# Minibinder design against the flagellar chaperone FliS

## The covered surface

The binder covers a largely helical face of FliS, a flagellar secretion chaperone from Alphaproteobacteria. Aliphatic and aromatic side chains run along this face, interspersed with charged ones, and the surface extends into a loop at the target's C-terminus.

Target sequence: MSNGEKLDSLFLVDNKEATVGAINNIKKIIKLTLDQIEQLKSEKVHNSKSIELCQNTIKNLYMLINTIDKERNTTISKDLDYLYKHCLFAVVRVRDHKDFDFLDGCIQILSDITEGWDRVGSAVKKAPAFG

Starting 85-residue minibinder: DDEIDELLKAANEAIELAEEALEKTTDPEVKEILKENLKYLRKLKKRLEKEKKKKGDKGGGPFVIRSRIIIIRMIKTIITVLASQ

Predicted starting complex, target first:
Amino acid sequence: MSNGEKLDSLFLVDNKEATVGAINNIKKIIKLTLDQIEQLKSEKVHNSKSIELCQNTIKNLYMLINTIDKERNTTISKDLDYLYKHCLFAVVRVRDHKDFDFLDGCIQILSDITEGWDRVGSAVKKAPAFG
Amino acid sequence: DDEIDELLKAANEAIELAEEALEKTTDPEVKEILKENLKYLRKLKKRLEKEKKKKGDKGGGPFVIRSRIIIIRMIKTIITVLASQ
Repeated sequence: MSNGEKLDSLFLVDNKEATVGAINNIKKIIKLTLDQIEQLKSEKVHNSKSIELCQNTIKNLYMLINTIDKERNTTISKDLDYLYKHCLFAVVRVRDHKDFDFLDGCIQILSDITEGWDRVGSAVKKAPAFG
Repeated sequence: DDEIDELLKAANEAIELAEEALEKTTDPEVKEILKENLKYLRKLKKRLEKEKKKKGDKGGGPFVIRSRIIIIRMIKTIITVLASQ
């Protein structure tokens, strides 16, 4: 049986409503994180307010990392963990080193992850094969 | 550069799989899902071809390549499930 015949544990469809709900929650957290990173990038300041914004962004990234089912240790789970931790590093560079250079990469990464979740959620919601 | 080539190969495989599934399916909702994902894959392929032509410049470094691999894997999984109908 090939690995491509079933969804990753993150997309496993054994309860359609719960799966769509979890995906929507993840997308909401990513949108908040993206808004925060866009604000950090556009303002490009380092003061107590921007440090607080970094801390809130870091909190949201930890929430995203905590949505990953590490017990399954799938390729997608490993890649998500790796990418969220890279975004975490990028925001820490802003907070601790006034280094904004990694933020464009984070925006692209989080946008890509959102696109992937959008497509899984749409397929799960619409297709009979997913329950 | 080898990474972009592997990403292009994965995109082409997903496109071929989607085109084959589209020819066989009669369910209009499955058709629409396949068409939307095929459209996305073709746009991604064009973007990757442009990035490769920029004197071998990558499309945003190893982390962005990884996030694009995730999208393709998610799409291939969707297509595979739909094709098993």

All structures and outcomes here are computed predictions, and none has been checked by experiment.

Binder helix 3 supplies most of the interface, running from F63, beside target Y82 and H86, to L82, against target F130. Binder helix 2 lies alongside and reaches target E115, R119 and A127. Mutations always refer to the binder, and each variant is compared with the parent, meaning the best design up to that point.

## Helix 3 and the neighboring rim

The first variant combines D27→A, I71→F and M74→Y, and it ranks far worse than the starting design. In the parent, loop residue D27 only grazes target P128. On helix 3, I71 rests against target D112, and M74 fits among target F11, I76, G116, W117 and V120. The variant cannot be placed reliably on FliS. Rigid rings may crowd a surface that accommodates flexible methionine, but the mutations' effects cannot be separated.

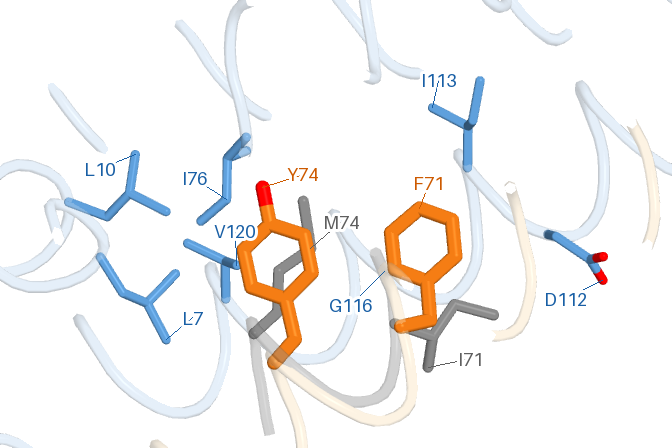
M74→Y and I71→F near target I76, D112, G116 and V120, with old side chains in gray, new ones in orange and target residues in blue. Throughout, dashed lines are the polar contacts of just the one model drawn; the description keeps to bonds found in a majority of the models.

Pairing S67→T with I78→A, both on helix 3, is predicted to impair binding severely. The parent's S67 touches target I109 and hydrogen-bonds to target D112, while I78 covers target R119, V120 and A123. No dependable pose emerges for the variant. Alanine removes much of a hydrophobic side chain and threonine adds bulk beside a hydrogen bond, so either could contribute.

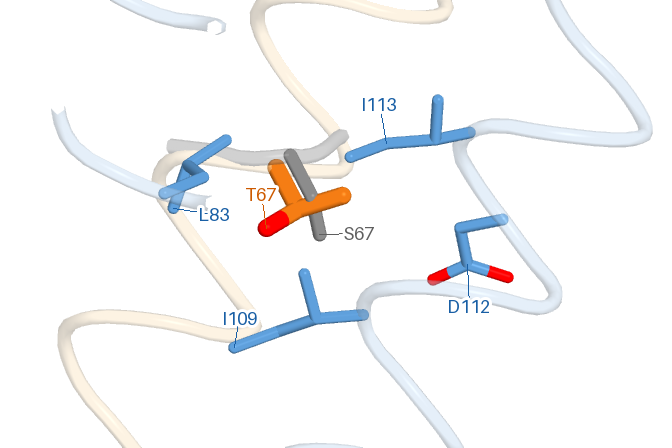
S67→T beside target L83, I109, D112 and I113.

With E29→D on helix 2 and T77→F on helix 3, predicted affinity is far lower. Both original residues are peripheral, with E29 brushing target K126 and T77 brushing target L7. Such faint contacts do not explain the loss, and the variant's placement is uncertain. One possibility is that phenylalanine is too large for position 77.

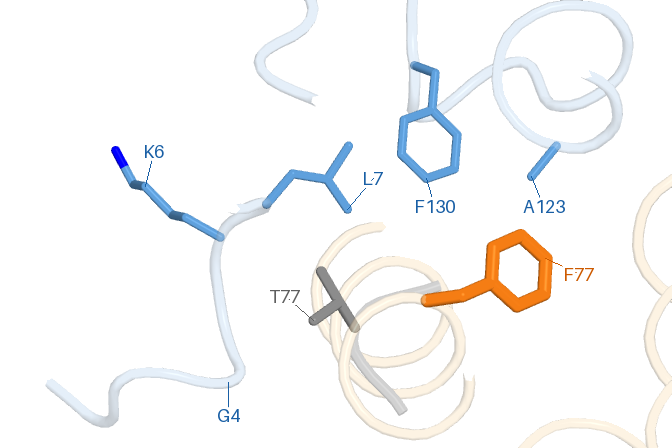
T77→F laid onto the parent's pose, near target G4, K6, L7, A123 and F130.

Introducing V30→W on helix 2 and Q85→W at the binder's tail gives a design that ranks worse. V30 hardly reaches target P128, whereas W30 lies against target A123, K126 and A127. Position 85 moves from target A129 to A127, P128 and F130, and binder V81 gains target F11. The added contacts bring no advantage, perhaps because large rings at this rim remain partly exposed.

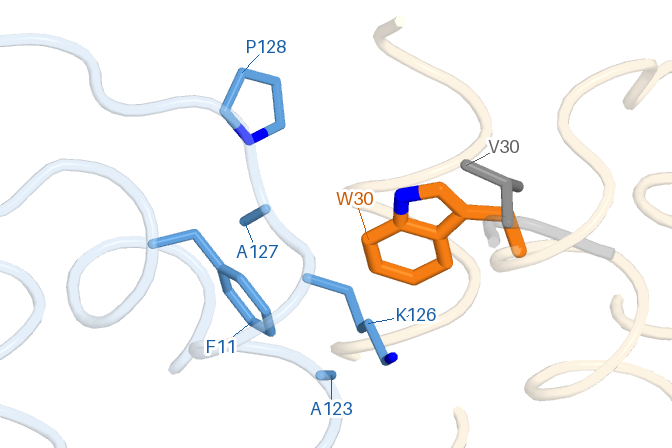
V30→W with target F11, A123, K126, A127 and P128.

N37→Q, alone on helix 2, is expected to reduce affinity. Both amides hydrogen-bond to target R119, and the variant adds a salt bridge from binder E36 to target K126. The contacts therefore offer no clear cause, although the longer glutamine may cost more to hold in place.

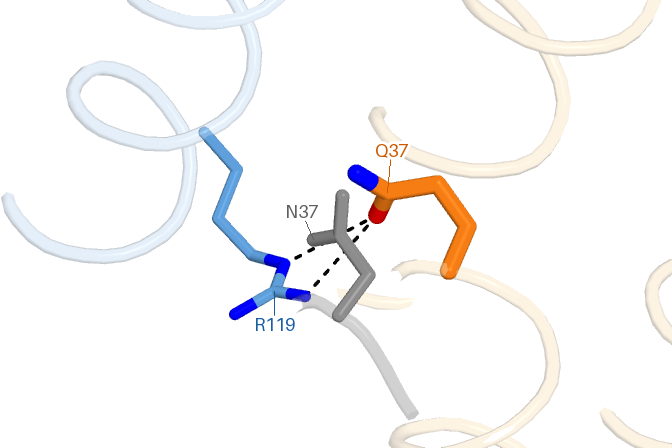
N37→Q next to target R119.

The helix 3 mutations M74→F and I75→Q are predicted to destabilize the complex greatly. They replace the methionine nestled by target G116 and W117 and the isoleucine leaning on target R119, leaving no trustworthy pose. The result echoes the variant containing Y74 and suggests that rings fit poorly here, though a polar residue at 75 could also be responsible. The starting design remains the parent.

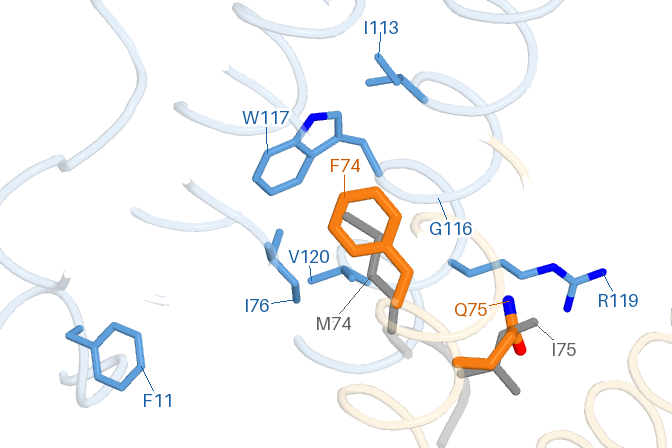
M74→F and I75→Q among target F11, I76, G116, W117, R119 and V120.

## The patch around target D79 and L83

A variant carrying V30→I, R66→E and R73→N ranks about level with the parent. I30 makes no lasting target contact. On helix 3, E66 still lies against target D79 and L83 but brings a negative charge close to that aspartate. N73 keeps contact with target I76 while losing target T75 and the salt bridge to D79. The arginines thus appear replaceable despite the less favorable charges, unless the mutations offset one another. None is kept.

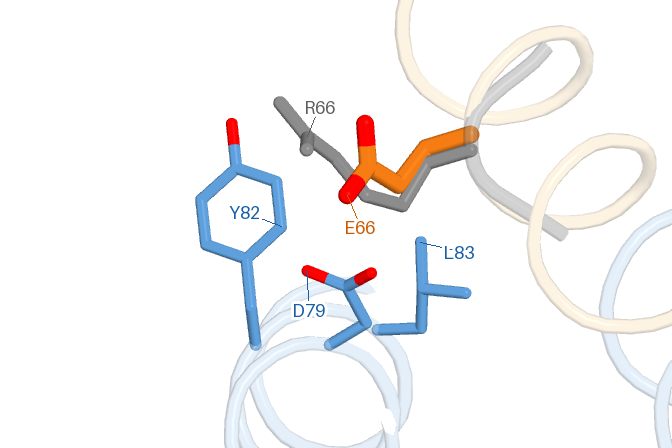
R66→E beside target D79, Y82 and L83.

Together, D27→N, F63→A and I70→L are predicted to improve binding greatly. N27 skims target P128 just as the aspartate does. On helix 3, F63 spans target Y82, L83, H86 and I109, whereas A63 touches only H86. L70 retains target D79 and L80 and exchanges L83 for I76. Elsewhere, binder S67 gains target L83 and binder I33 gains target A123.

Removing the ring and moving the side-chain branch at 70 may let the helix settle more comfortably, and alanine and leucine both favor helices. No single mutation can take the credit, and all three pass into the new parent.

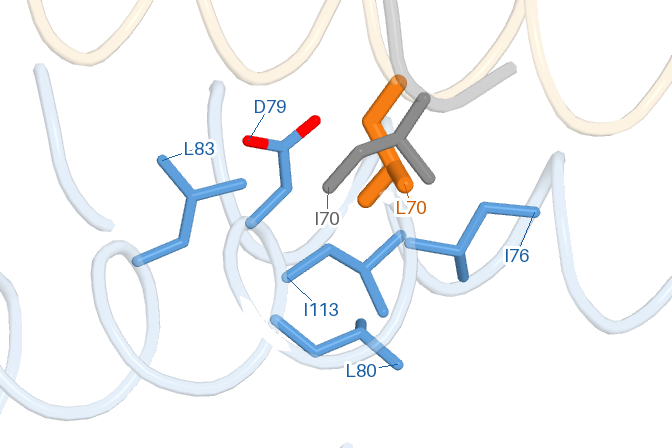
I70→L among target I76, D79, L80, L83 and I113.

## The C-terminal end of helix 3

S84→L leaves predicted affinity essentially unchanged. Neither side chain makes sustained contact with FliS, so the extra hydrophobic surface apparently has nothing to cover. The serine stays.

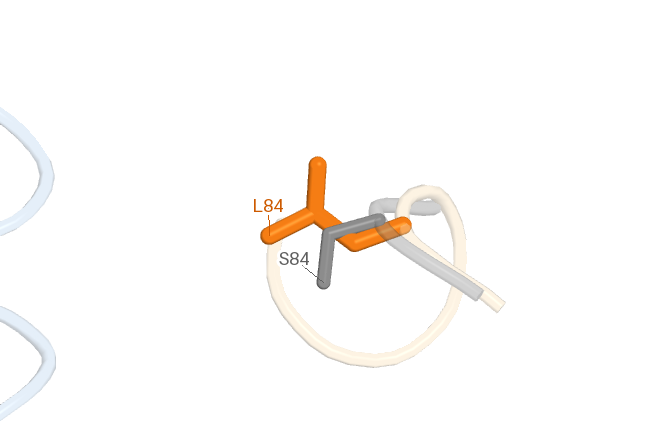
S84→L, with no target residue close enough to be drawn.

The combination of I78→G and L82→K ranks far worse. In the parent, these residues cover target R119, V120, A123 and F130, while the variant has no well-defined binding mode. Glycine removes a side chain and tends to loosen helices, and lysine puts a charge where leucine meets an aromatic ring. Both variants that shrink I78 fare very poorly, though each carries another mutation.

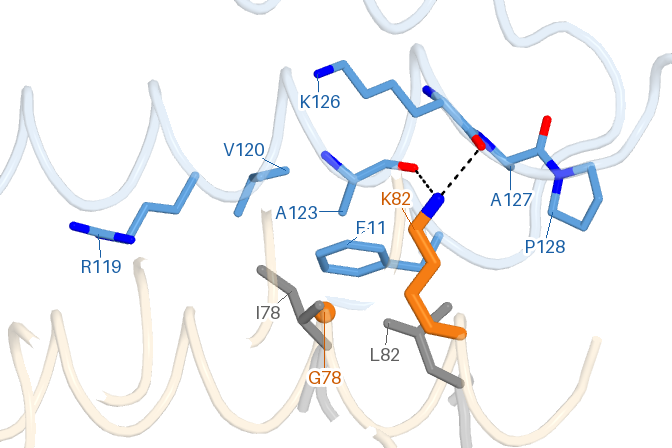
I78→G and L82→K near target F11, R119, V120, A123, K126 and A127.

## The patch around target D112

On its own, S67→T is predicted to impair binding. Threonine preserves the packing against target L83, I109 and D112 but loses the hydrogen bond to D112, and binder V64 loses contact with target G105. The extra methyl group probably prevents the hydroxyl from adopting serine's orientation, so even this conservative exchange has a cost.

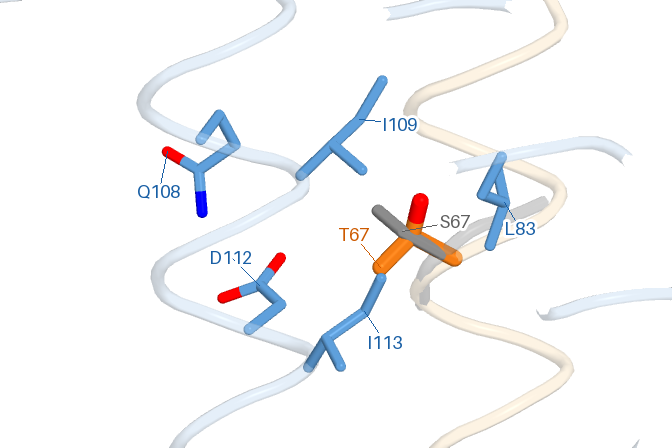
S67→T with target L83, Q108, I109, D112 and I113.

I71→L is expected to enhance affinity. In the current parent, I71 lies against target E115, while leucine reaches both D112 and E115. Branching farther from the backbone may suit the carbon portions of these acidic side chains. The gain comes despite the loss of a salt bridge between binder R66 and target D79, and L71 is carried forward.

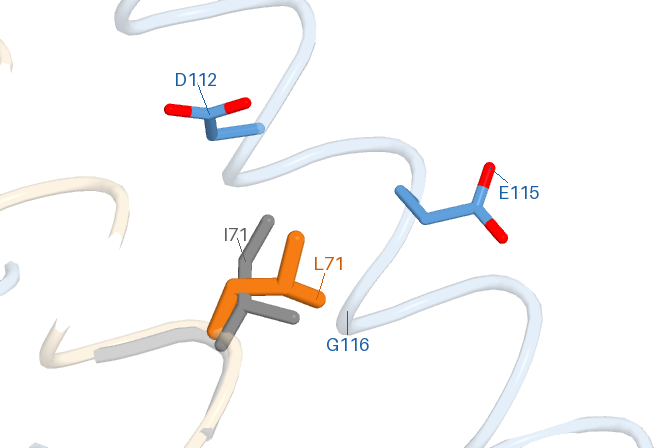
I71→L beside target D112, E115 and G116.

## The flanks and middle of the interface

T77→V with Q85→N makes little difference to the ranking. On helix 3, V77 keeps threonine's contact with target F11 and adds target L7. At the tail, either amide rests against target A129. These modest changes in polarity and length seem tolerated, but the parent is retained.

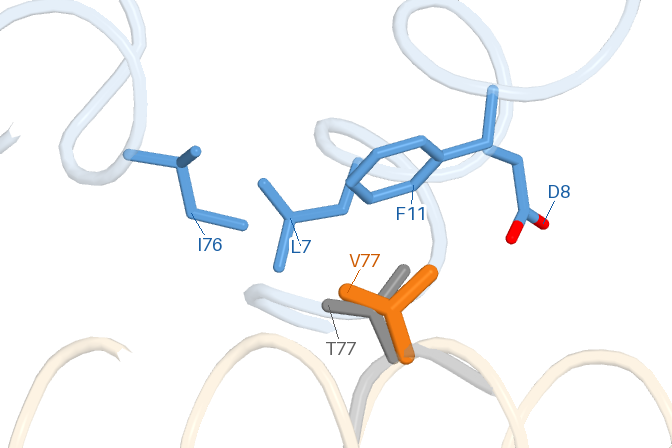
T77→V near target L7, D8, F11 and I76.

Predicted affinity is higher with E29→D and I69→H. On helix 2, E29 grazes target K126 and P128, and D29 grazes only K126. Position 69 on helix 3 has no persistent target contact in either form. Elsewhere, binder V30 gains target P128, binder E36 forms a salt bridge with target K126, and binder R66 regains its bridge to target D79, while binder T77 loses target F11. The benefit appears indirect and cannot be assigned to either mutation.

Both enter the parent. The presence of D29 here also points to T77→F as the likelier problem in their earlier pairing, although the background differs.

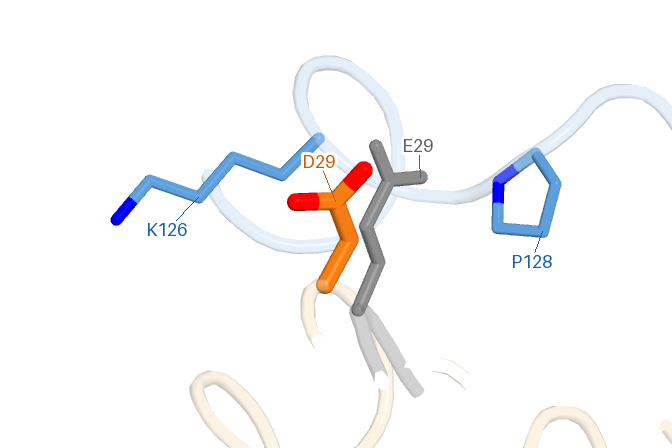
E29→D near target K126 and P128.

I33→D and E36→K, both on helix 2, are predicted to destabilize the complex. D33 forms a salt bridge with target K126 but gives up isoleucine's contacts with target A123 and A127. K36 loses the glutamate's bridge to K126 and only brushes target R119, and binder V30 comes away from target P128. The new ion pair apparently cannot make up for lost nonpolar packing and a lysine placed near basic target residues.

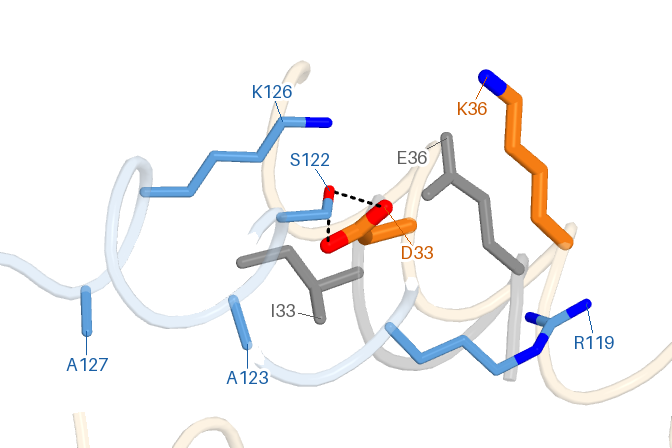
I33→D and E36→K with target R119, S122, A123, K126 and A127.

L71→F, in the middle of helix 3, ranks worse than the parent. The ring keeps target E115 but trades D112 for G116. Salt bridges appear from binder E32 to target K126 and from binder E36 to target R119, without producing a net gain. Since leucine outranks both isoleucine and phenylalanine, shape seems to matter more here than hydrophobic bulk.

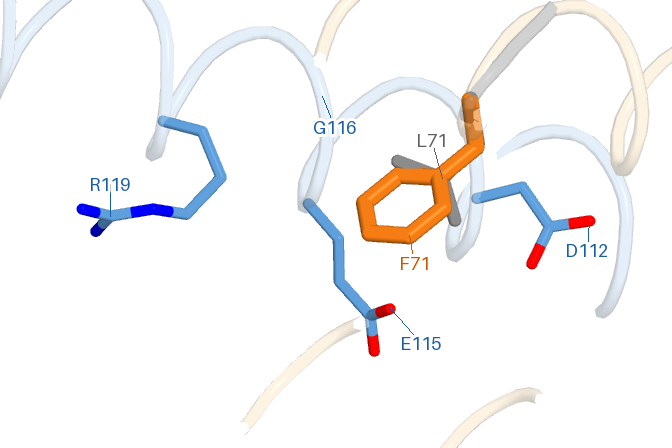
L71→F beside target D112, E115, G116 and R119.

## The interface as a whole

The best design carries D27→N, E29→D, F63→A, I69→H, I70→L and I71→L. It ranks far better than the starting design, and its interface is predicted with confidence.

Final sequence: DDEIDELLKAANEAIELAEEALEKTTNPDVKEILKENLKYLRKLKKRLEKEKKKKGDKGGGPAVIRSRHLLIRMIKTIITVLASQ

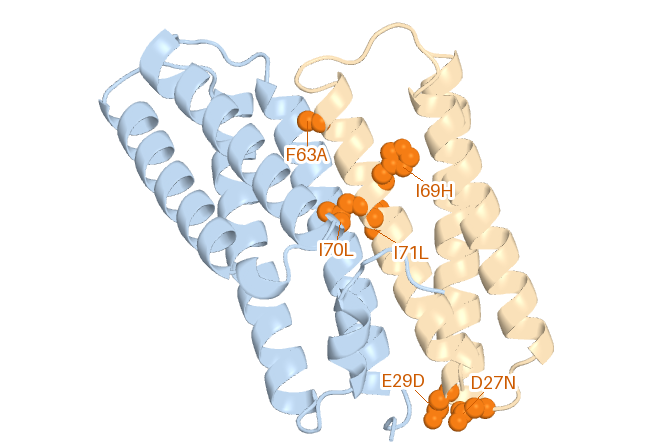
The final complex, with FliS in pale blue, the binder in pale orange and side chains that differ from the start as orange spheres.

The predictions favor a binder helix with an aliphatic contact face. L70 meets target I76, D79 and L80, and L71 spans target D112 and E115. M74 sits among target L7, G116, W117 and V120, and I78 covers target F11, R119, V120 and A123. Binder V81 and L82 extend this face to target F130. The preference for leucine at 71 rests on single mutations, whereas A63 and L70 are supported only as part of a group.

Among the polar positions, the predictions prefer serine at 67, hydrogen-bonded to target D112, and asparagine at 37, hydrogen-bonded to target R119. Helix 2 fares better with nonpolar I33 and acidic E36 near target K126. The salt bridges to target D79 appear less essential.

The changes to avoid are threonine at 67, glutamine at 37 and phenylalanine at 71. Combined mutations also argue, less directly, against aromatic rings at 74 or 77, tryptophans at 30 and 85, a small residue at 78 and a charge at 82. On this surface, predicted affinity seems to depend more on the fit of moderately sized side chains than on added bulk.